# Designing a minibinder for a Mucilaginibacter SMI1/KNR4 protein

A phenylalanine sits between a tryptophan and a glutamate at the very tail of the target, an SMI1/KNR4 family protein from Mucilaginibacter. The binder is a helical, 94-residue miniprotein. All structures and changes in binding described here are predictions, not measurements.

Target sequence: MENLVGLLSKYGFEPRSQPLALAILAAIPFELPEDYLFYLKNYETFEDFIVSEYVSLWTADELLETNEGFGITENLPNVFGIGGNGGGEFIGIEFLSNGTHRIILSDLVSLEEEYFIEIGKSFSDMLIRLDNGREWFE

Starting binder: DEDARRLRHKYLNPFYIEERFGGGGDDNPDFDREKFRAFLEENPEVLEEYRRRFRRRFKRPFTMDEIVEFVAQYAELYRRLRRFRRRRRRRERR

A model of the two together, with the target as the first chain:
């Protein structure tokens, strides 16, 4: 299997031309998983298909505003939205009560936990699943 | 499934949706429900892909009306978010 850097390179993620401002990272009220944080600090935003699914990752300086604007912050306090799929759904990091996390997909209209689906055990695992041709809704 | 992937790449692409049916952008017209409905009627394979995804998502079949309304609601929500971001960026530059 390819490591995270290999997958990001394969799909044409662009390395950052300017460092991500520390103030942006400091404002995020979650302890971000190490792999997503690595992506966020070192790569520009991404929006394209990865094999079977459209992936739109939100830019770092808009993450908080976007979570607030879609109502994620208010309605899903243990979820941090990081992107969308171009079809009315968002990709989020769900922080679990046992101190672990997963990557979920859910809709932006209901914002209810019963509609979450797991699309990865981590940001890296999500990318591996997509690289293997897996669809969100198997 | 390769056919389904090709359909998603071309027709469920948010840039295609915005460009052709509106919504999403600052100066774009409002999302045109009737035009989108007509498109789905003319392209049953695209409609079937929407039906498949919504059925799996919500565990019941969706009618064309429900699909059109869901897509329209999302387009208008996204448009409002983009206007908010542009207003904040103008204030910050000053």

Each round mutates the parent sequence, the best binder so far, and is compared with it.

## Round 1: His9Val/Arg56Asn

Neither position, in helices 1 and 4, has known contacts, because the starting binder cannot be placed reliably on the target. Is predicted binding worse or better with His9Val/Arg56Asn?

Neither; it is about unchanged. The placement remains uncertain, and the parent stays.

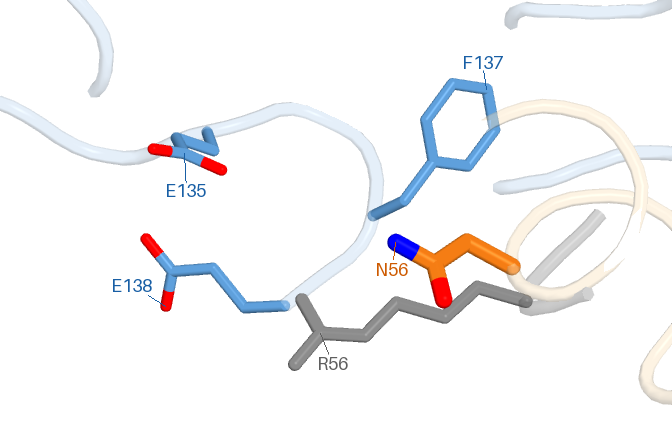
Arg56Asn with target Glu135, Phe137 and Glu138, showing the old side chain in gray, the new in orange and target residues in blue. Here and below, any dashes link polar atoms that lie close in one sampled model; the text goes by what most predictions agree on, which may be fewer bonds.

## Round 2: Arg85Glu

Arg85, in helix 5, likewise has no known partner. Does reversing its charge with Arg85Glu improve, impair or maintain predicted binding?

It likely maintains it. There is still no dependable binding mode to interpret, and the mutation is dropped.

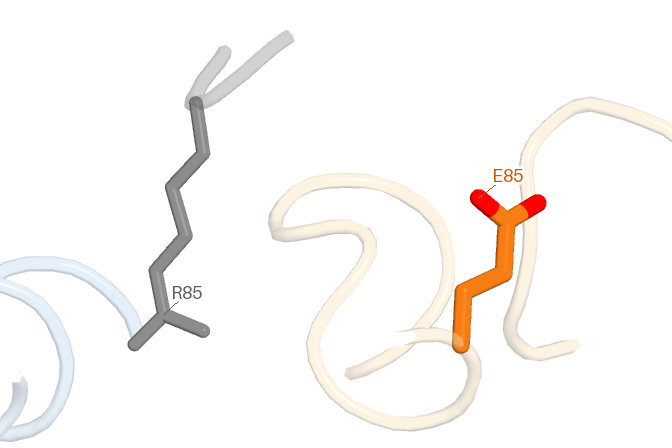
Arg85Glu, with the old binder laid onto the new pose and no target residue near enough to draw.

## Round 3: Arg56Lys/Phe70His

Arg56 in helix 4 and the binder's Phe70 in helix 5 have no established contacts. Does Arg56Lys/Phe70His make a better, worse or equivalent binder?

A far better one, by prediction, and it becomes the parent. Lys56 lies against target Phe137, while His70 hydrogen-bonds to target Asp107 and rests on Val109. Histidine offers a hydrogen bond that phenylalanine cannot, which may help fix the orientation, but the two mutations share the credit.

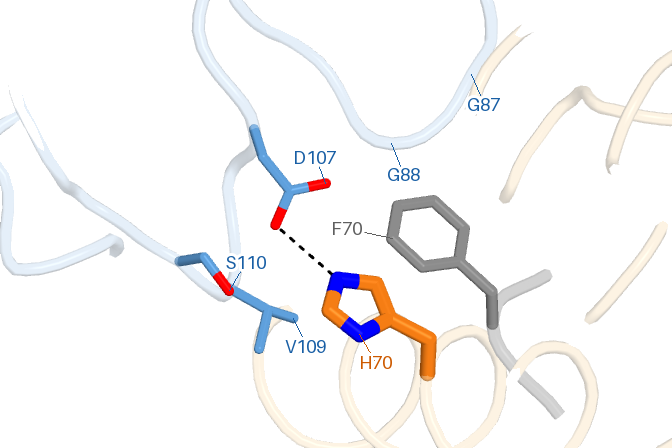
Phe70His with target Gly87, Gly88, Asp107, Val109 and Ser110.

## Round 4: His9Ile/Arg85Asn

His9 packs against target Phe49 and Tyr54, and Arg85 forms salt bridges with target Glu62 and Glu65. Is predicted binding worse or better with His9Ile/Arg85Asn?

Worse, so the parent stays. Ile9 keeps only Phe49, Asn85 finds no stable partner, and binder Phe84 leaves target Glu68. Losing either the ring or the positive charge could be responsible.

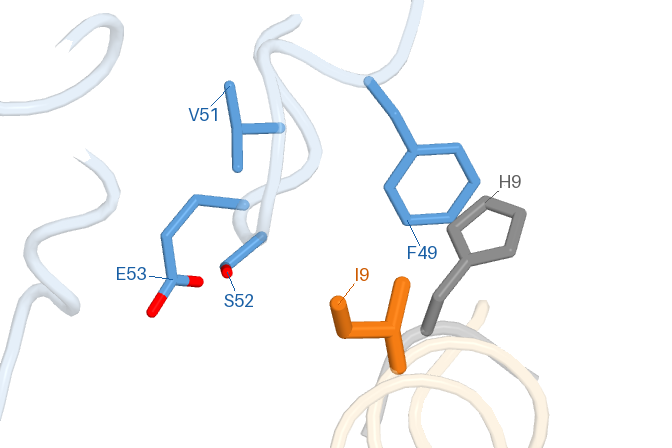
His9Ile with target Phe49, Val51, Ser52 and Glu53, the old binder laid onto the new pose.

## Round 5: Gln73Ala

Gln73, in helix 5, rests on target Val109. Would you expect Gln73Ala to improve, impair or maintain binding?

It likely maintains it, and is not adopted. Alanine still reaches Val109, suggesting that the amide is dispensable. Binder Pro14 and Phe58 lose touch with target Gly87 and Ser110, respectively, at no evident cost.

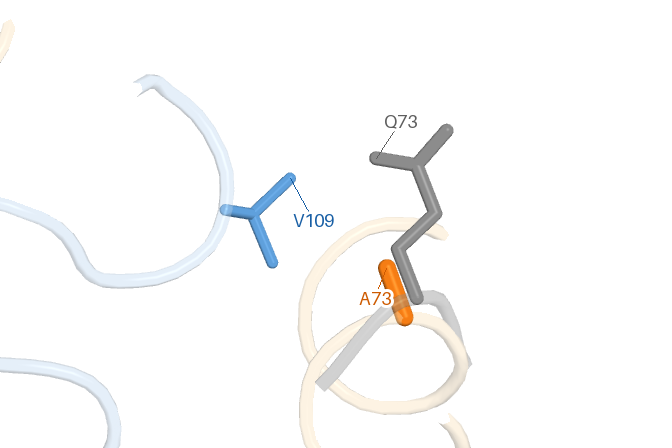
Gln73Ala with target Val109.

## Round 6: Leu77Trp

Leu77, in helix 5, sits against a hydrophobic patch of target Phe70, Leu108 and Val109. Is Leu77Trp a better, worse or equivalent binder?

It is predicted to be worse, and is dropped. Tryptophan only grazes Phe70 and Val109, and the binder shifts, rearranging the contacts of helix 1. The large ring probably fits poorly where leucine sat.

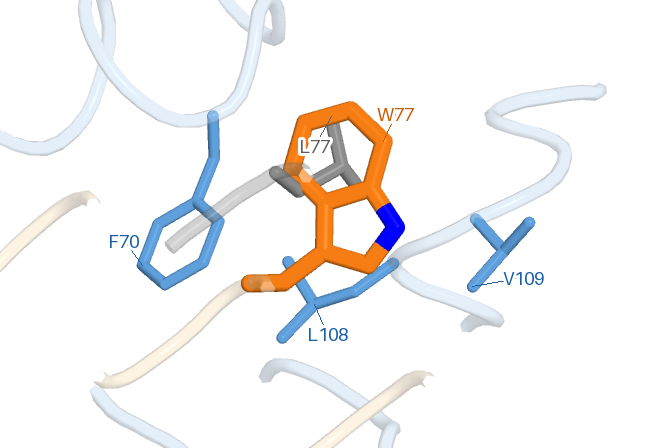
Leu77Trp with target Phe70, Leu108 and Val109.

## Round 7: Leu81Glu

One helical turn along, Leu81 covers target Gly69 and Phe70. Is predicted binding worse or better with Leu81Glu?

Worse; the parent stands. Glu81 hydrogen-bonds to target Thr66 and still meets Phe70, but leaves Gly69. Binder Arg53 also trades its salt bridge with target Glu89 for one with Glu53. A carboxylate is probably costly on this nonpolar spot in an acidic helix.

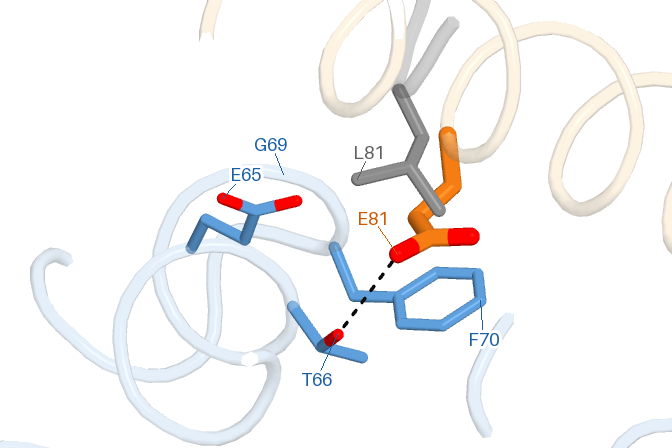
Leu81Glu with target Glu65, Thr66, Gly69 and Phe70.

## Round 8: Leu81Val

Starting again from leucine on target Gly69 and Phe70, does Leu81Val improve, impair or maintain predicted binding?

It likely maintains it, leaving the parent in place. Valine keeps the same partners, although binder Arg85 loses its salt bridge to target Glu65. Nonpolar character seems to matter more here than exact length.

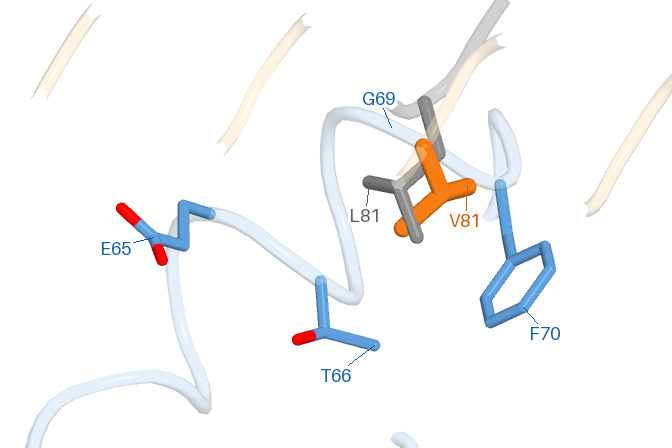
Leu81Val with target Glu65, Thr66, Gly69 and Phe70.

## Round 9: Arg85Lys

Arg85 pairs with target Glu62 and Glu65. Is Arg85Lys a better, worse or equivalent binder?

It is predicted to be better, and is carried forward. Lys85 keeps the Glu62 salt bridge, packs along Glu65 and Thr66, and hydrogen-bonds to Thr66. Its smaller charged tip may fit this acidic helix more easily.

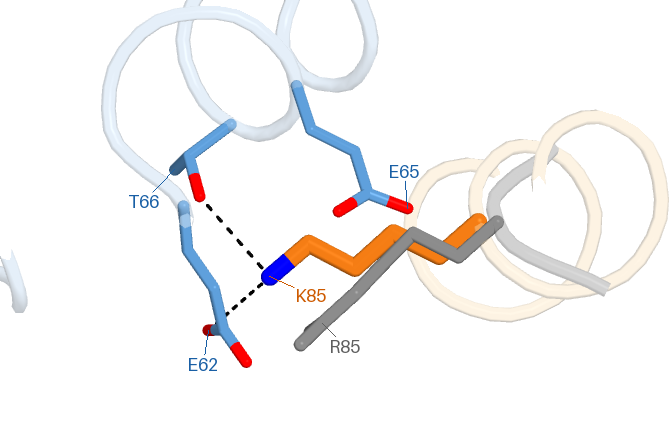
Arg85Lys with target Glu62, Glu65 and Thr66.

## Round 10: Arg53Met

Arg53, in helix 4, forms a salt bridge with target Glu89 and lies against Phe137. Is predicted binding worse or better with Arg53Met?

Far worse, and the mutation is discarded. Methionine holds neither partner, and binder Arg8 and Arg52 lose hydrogen bonds to the target backbone. Length without charge appears insufficient.

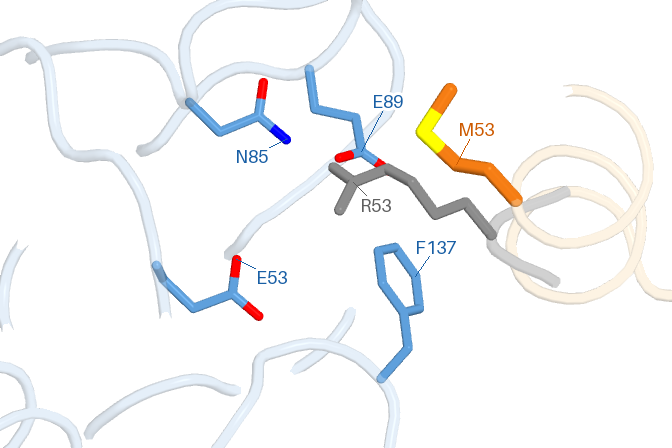
Arg53Met with target Glu53, Asn85, Glu89 and Phe137.

## Round 11: Arg5Gln/Arg52Ala

Arg5, in helix 1, touches target Phe49 and Ser52 and hydrogen-bonds to the Val51 backbone. Arg52, in helix 4, pairs with target Glu135 and bonds to the Phe137 backbone. Does Arg5Gln/Arg52Ala improve, impair or maintain predicted binding?

It likely impairs it severely, so the parent stays. Gln5 retains only Ser52, Ala52 has no lasting contact, and binder His70 and Tyr74 stop packing on target Asp107. Either arginine, or both, may be an anchor.

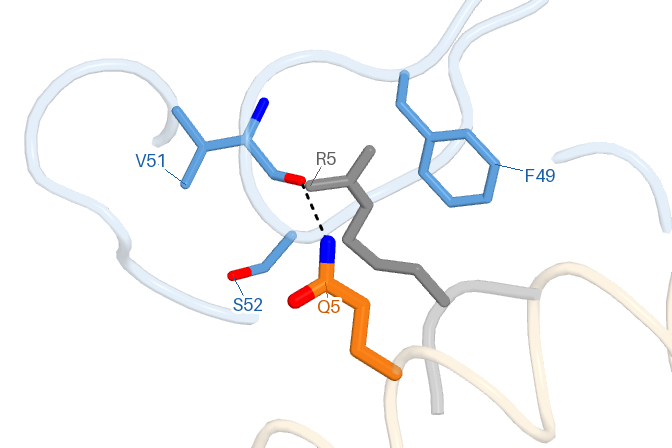
Arg5Gln with target Phe49, Val51 and Ser52.

## Round 12: Phe58Leu

Phe58, in helix 4, packs against target Asp107, Ser110 and Tyr115. Is Phe58Leu a better, worse or equivalent binder?

It is predicted to be worse, and is not kept. Leucine misses Ser110, and binder His70 and Tyr74 again lose their packing on Asp107. Since the Ser110 contact disappears harmlessly in round 5, the ring's support of those neighbors may matter more.

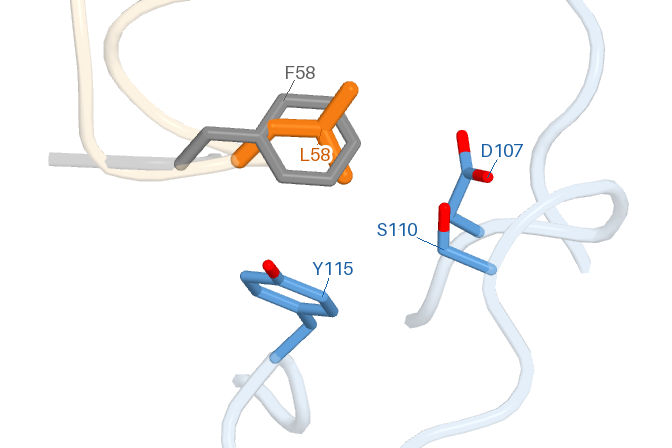
Phe58Leu with target Asp107, Ser110 and Tyr115.

## Round 13: Arg53Ser

The parent's Arg53 links target Glu89 and Phe137. Is predicted binding worse or better with Arg53Ser?

Worse, so arginine stays. Serine reaches neither partner, and binder Arg5 swaps target Phe49 for Glu135. Both replacements at position 53 point to a need for positive charge, though the contacts do not clearly explain why serine costs less than methionine.

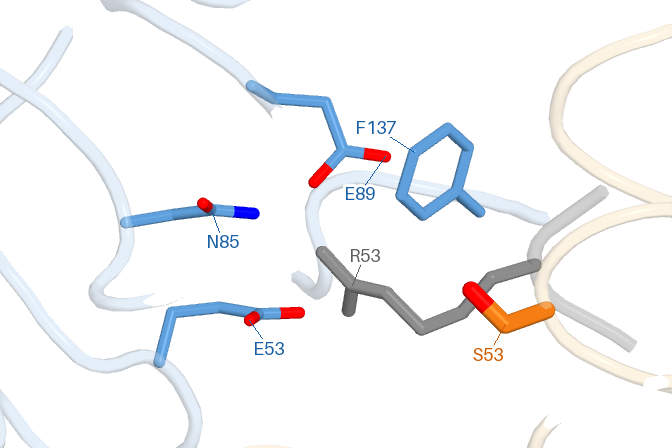
Arg53Ser with target Glu53, Asn85, Glu89 and Phe137.

## Round 14: Tyr78Val

Tyr78, in helix 5, leans on target Phe70 and Leu108. Would you expect Tyr78Val to improve, impair or maintain binding?

It likely improves it, and becomes the parent. Valine itself makes no persistent target contact. Binder Pro14 gains target Gly88, Arg57 leaves Phe137 and gains a hydrogen bond to the Tyr115 backbone, and Lys85 releases Thr66. Removing bulk may let the binder settle better, although the contacts alone do not establish this.

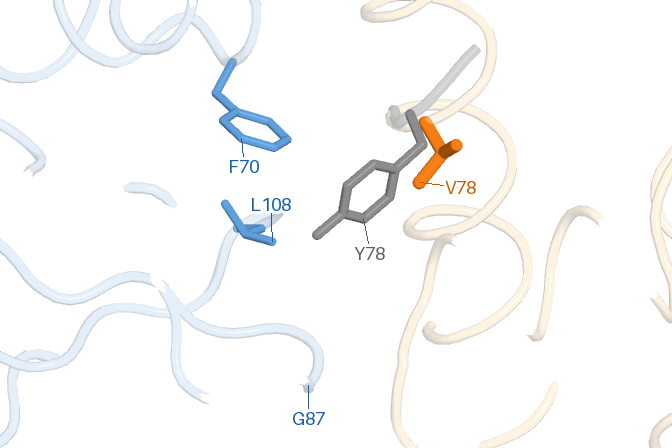
Tyr78Val with target Phe70, Gly87 and Leu108.

## Round 15: Phe84Trp

Phe84, in helix 5, lies across target Glu65, Glu68 and Gly69. Is Phe84Trp a better, worse or equivalent binder?

It is predicted to be about equivalent, and is left out. Tryptophan covers the same residues, suggesting room for either ring. Binder Arg57 exchanges hydrogen bonds to the target's Leu105 and Tyr115 backbone for a salt bridge with Asp107.

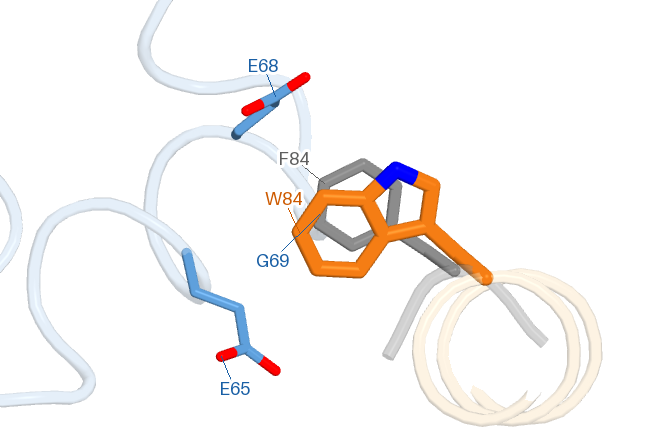
Phe84Trp with target Glu65, Glu68 and Gly69.

## Round 16: Gln73Ala/Leu77Ile

Gln73 touches target Val109, and Leu77 touches target Phe70 and Leu108. Is predicted binding worse or better with Gln73Ala/Leu77Ile?

Neither; it is about unchanged, and the parent stays. Ala73 keeps Val109, while Ile77 keeps Phe70 but loses Leu108. A leucine-sized replacement seems tolerable at position 77.

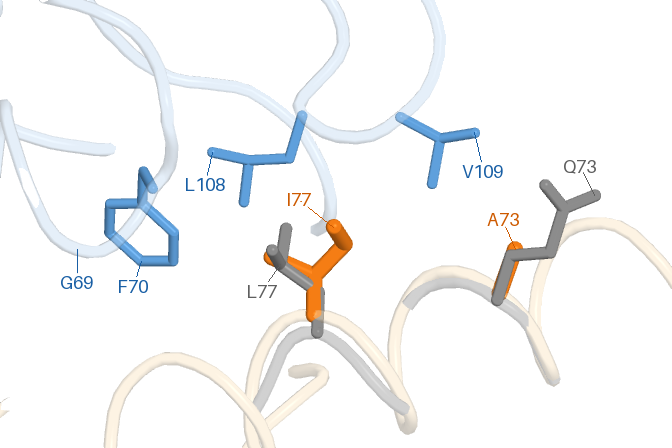
Leu77Ile and Gln73Ala with target Gly69, Phe70, Leu108 and Val109.

## What this target wants

The best design comes from round 14 and carries Arg56Lys/Phe70His/Tyr78Val/Arg85Lys. It has a confidently modelled interface and is predicted to bind far better than the start.

Final binder: DEDARRLRHKYLNPFYIEERFGGGGDDNPDFDREKFRAFLEENPEVLEEYRRRFRKRFKRPFTMDEIVEHVAQYAELVRRLRRFKRRRRRRERR

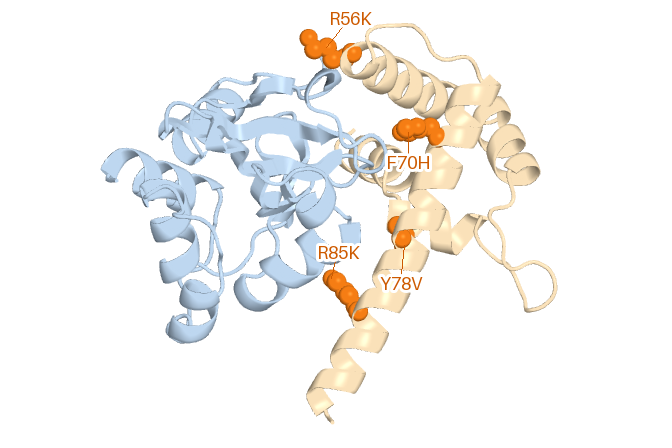
The final complex, with the target pale blue, the binder pale orange and side chains that differ from the start as orange spheres.

The predictions favor positive side chains facing the target's acidic surface. In helix 4, Arg53 and Arg57 pair with target Glu89, while Arg52, Arg53 and Lys56 gather around Phe137. In helix 5, Lys85, Arg88 and Arg89 face target Glu62, Glu65 and Glu68. Helix 1 holds target Phe49 through Arg5, Arg6 and His9. Of these positions, only 53 and 85 are tested alone.

Around target Asp107, the predictions favor rings: Phe58 for packing, and His70 and Tyr74 for hydrogen bonds. Target Phe70 suits medium-sized nonpolar residues at binder positions 77 and 81, with valine preferred to tyrosine at 78. Positions 73 and 84 tolerate alanine and tryptophan, respectively.

The predictions argue against neutralizing Arg53, removing Arg5 and Arg52 together, pairing His9Ile with Arg85Asn, shrinking Phe58 to leucine, and placing tryptophan at 77 or glutamate at 81.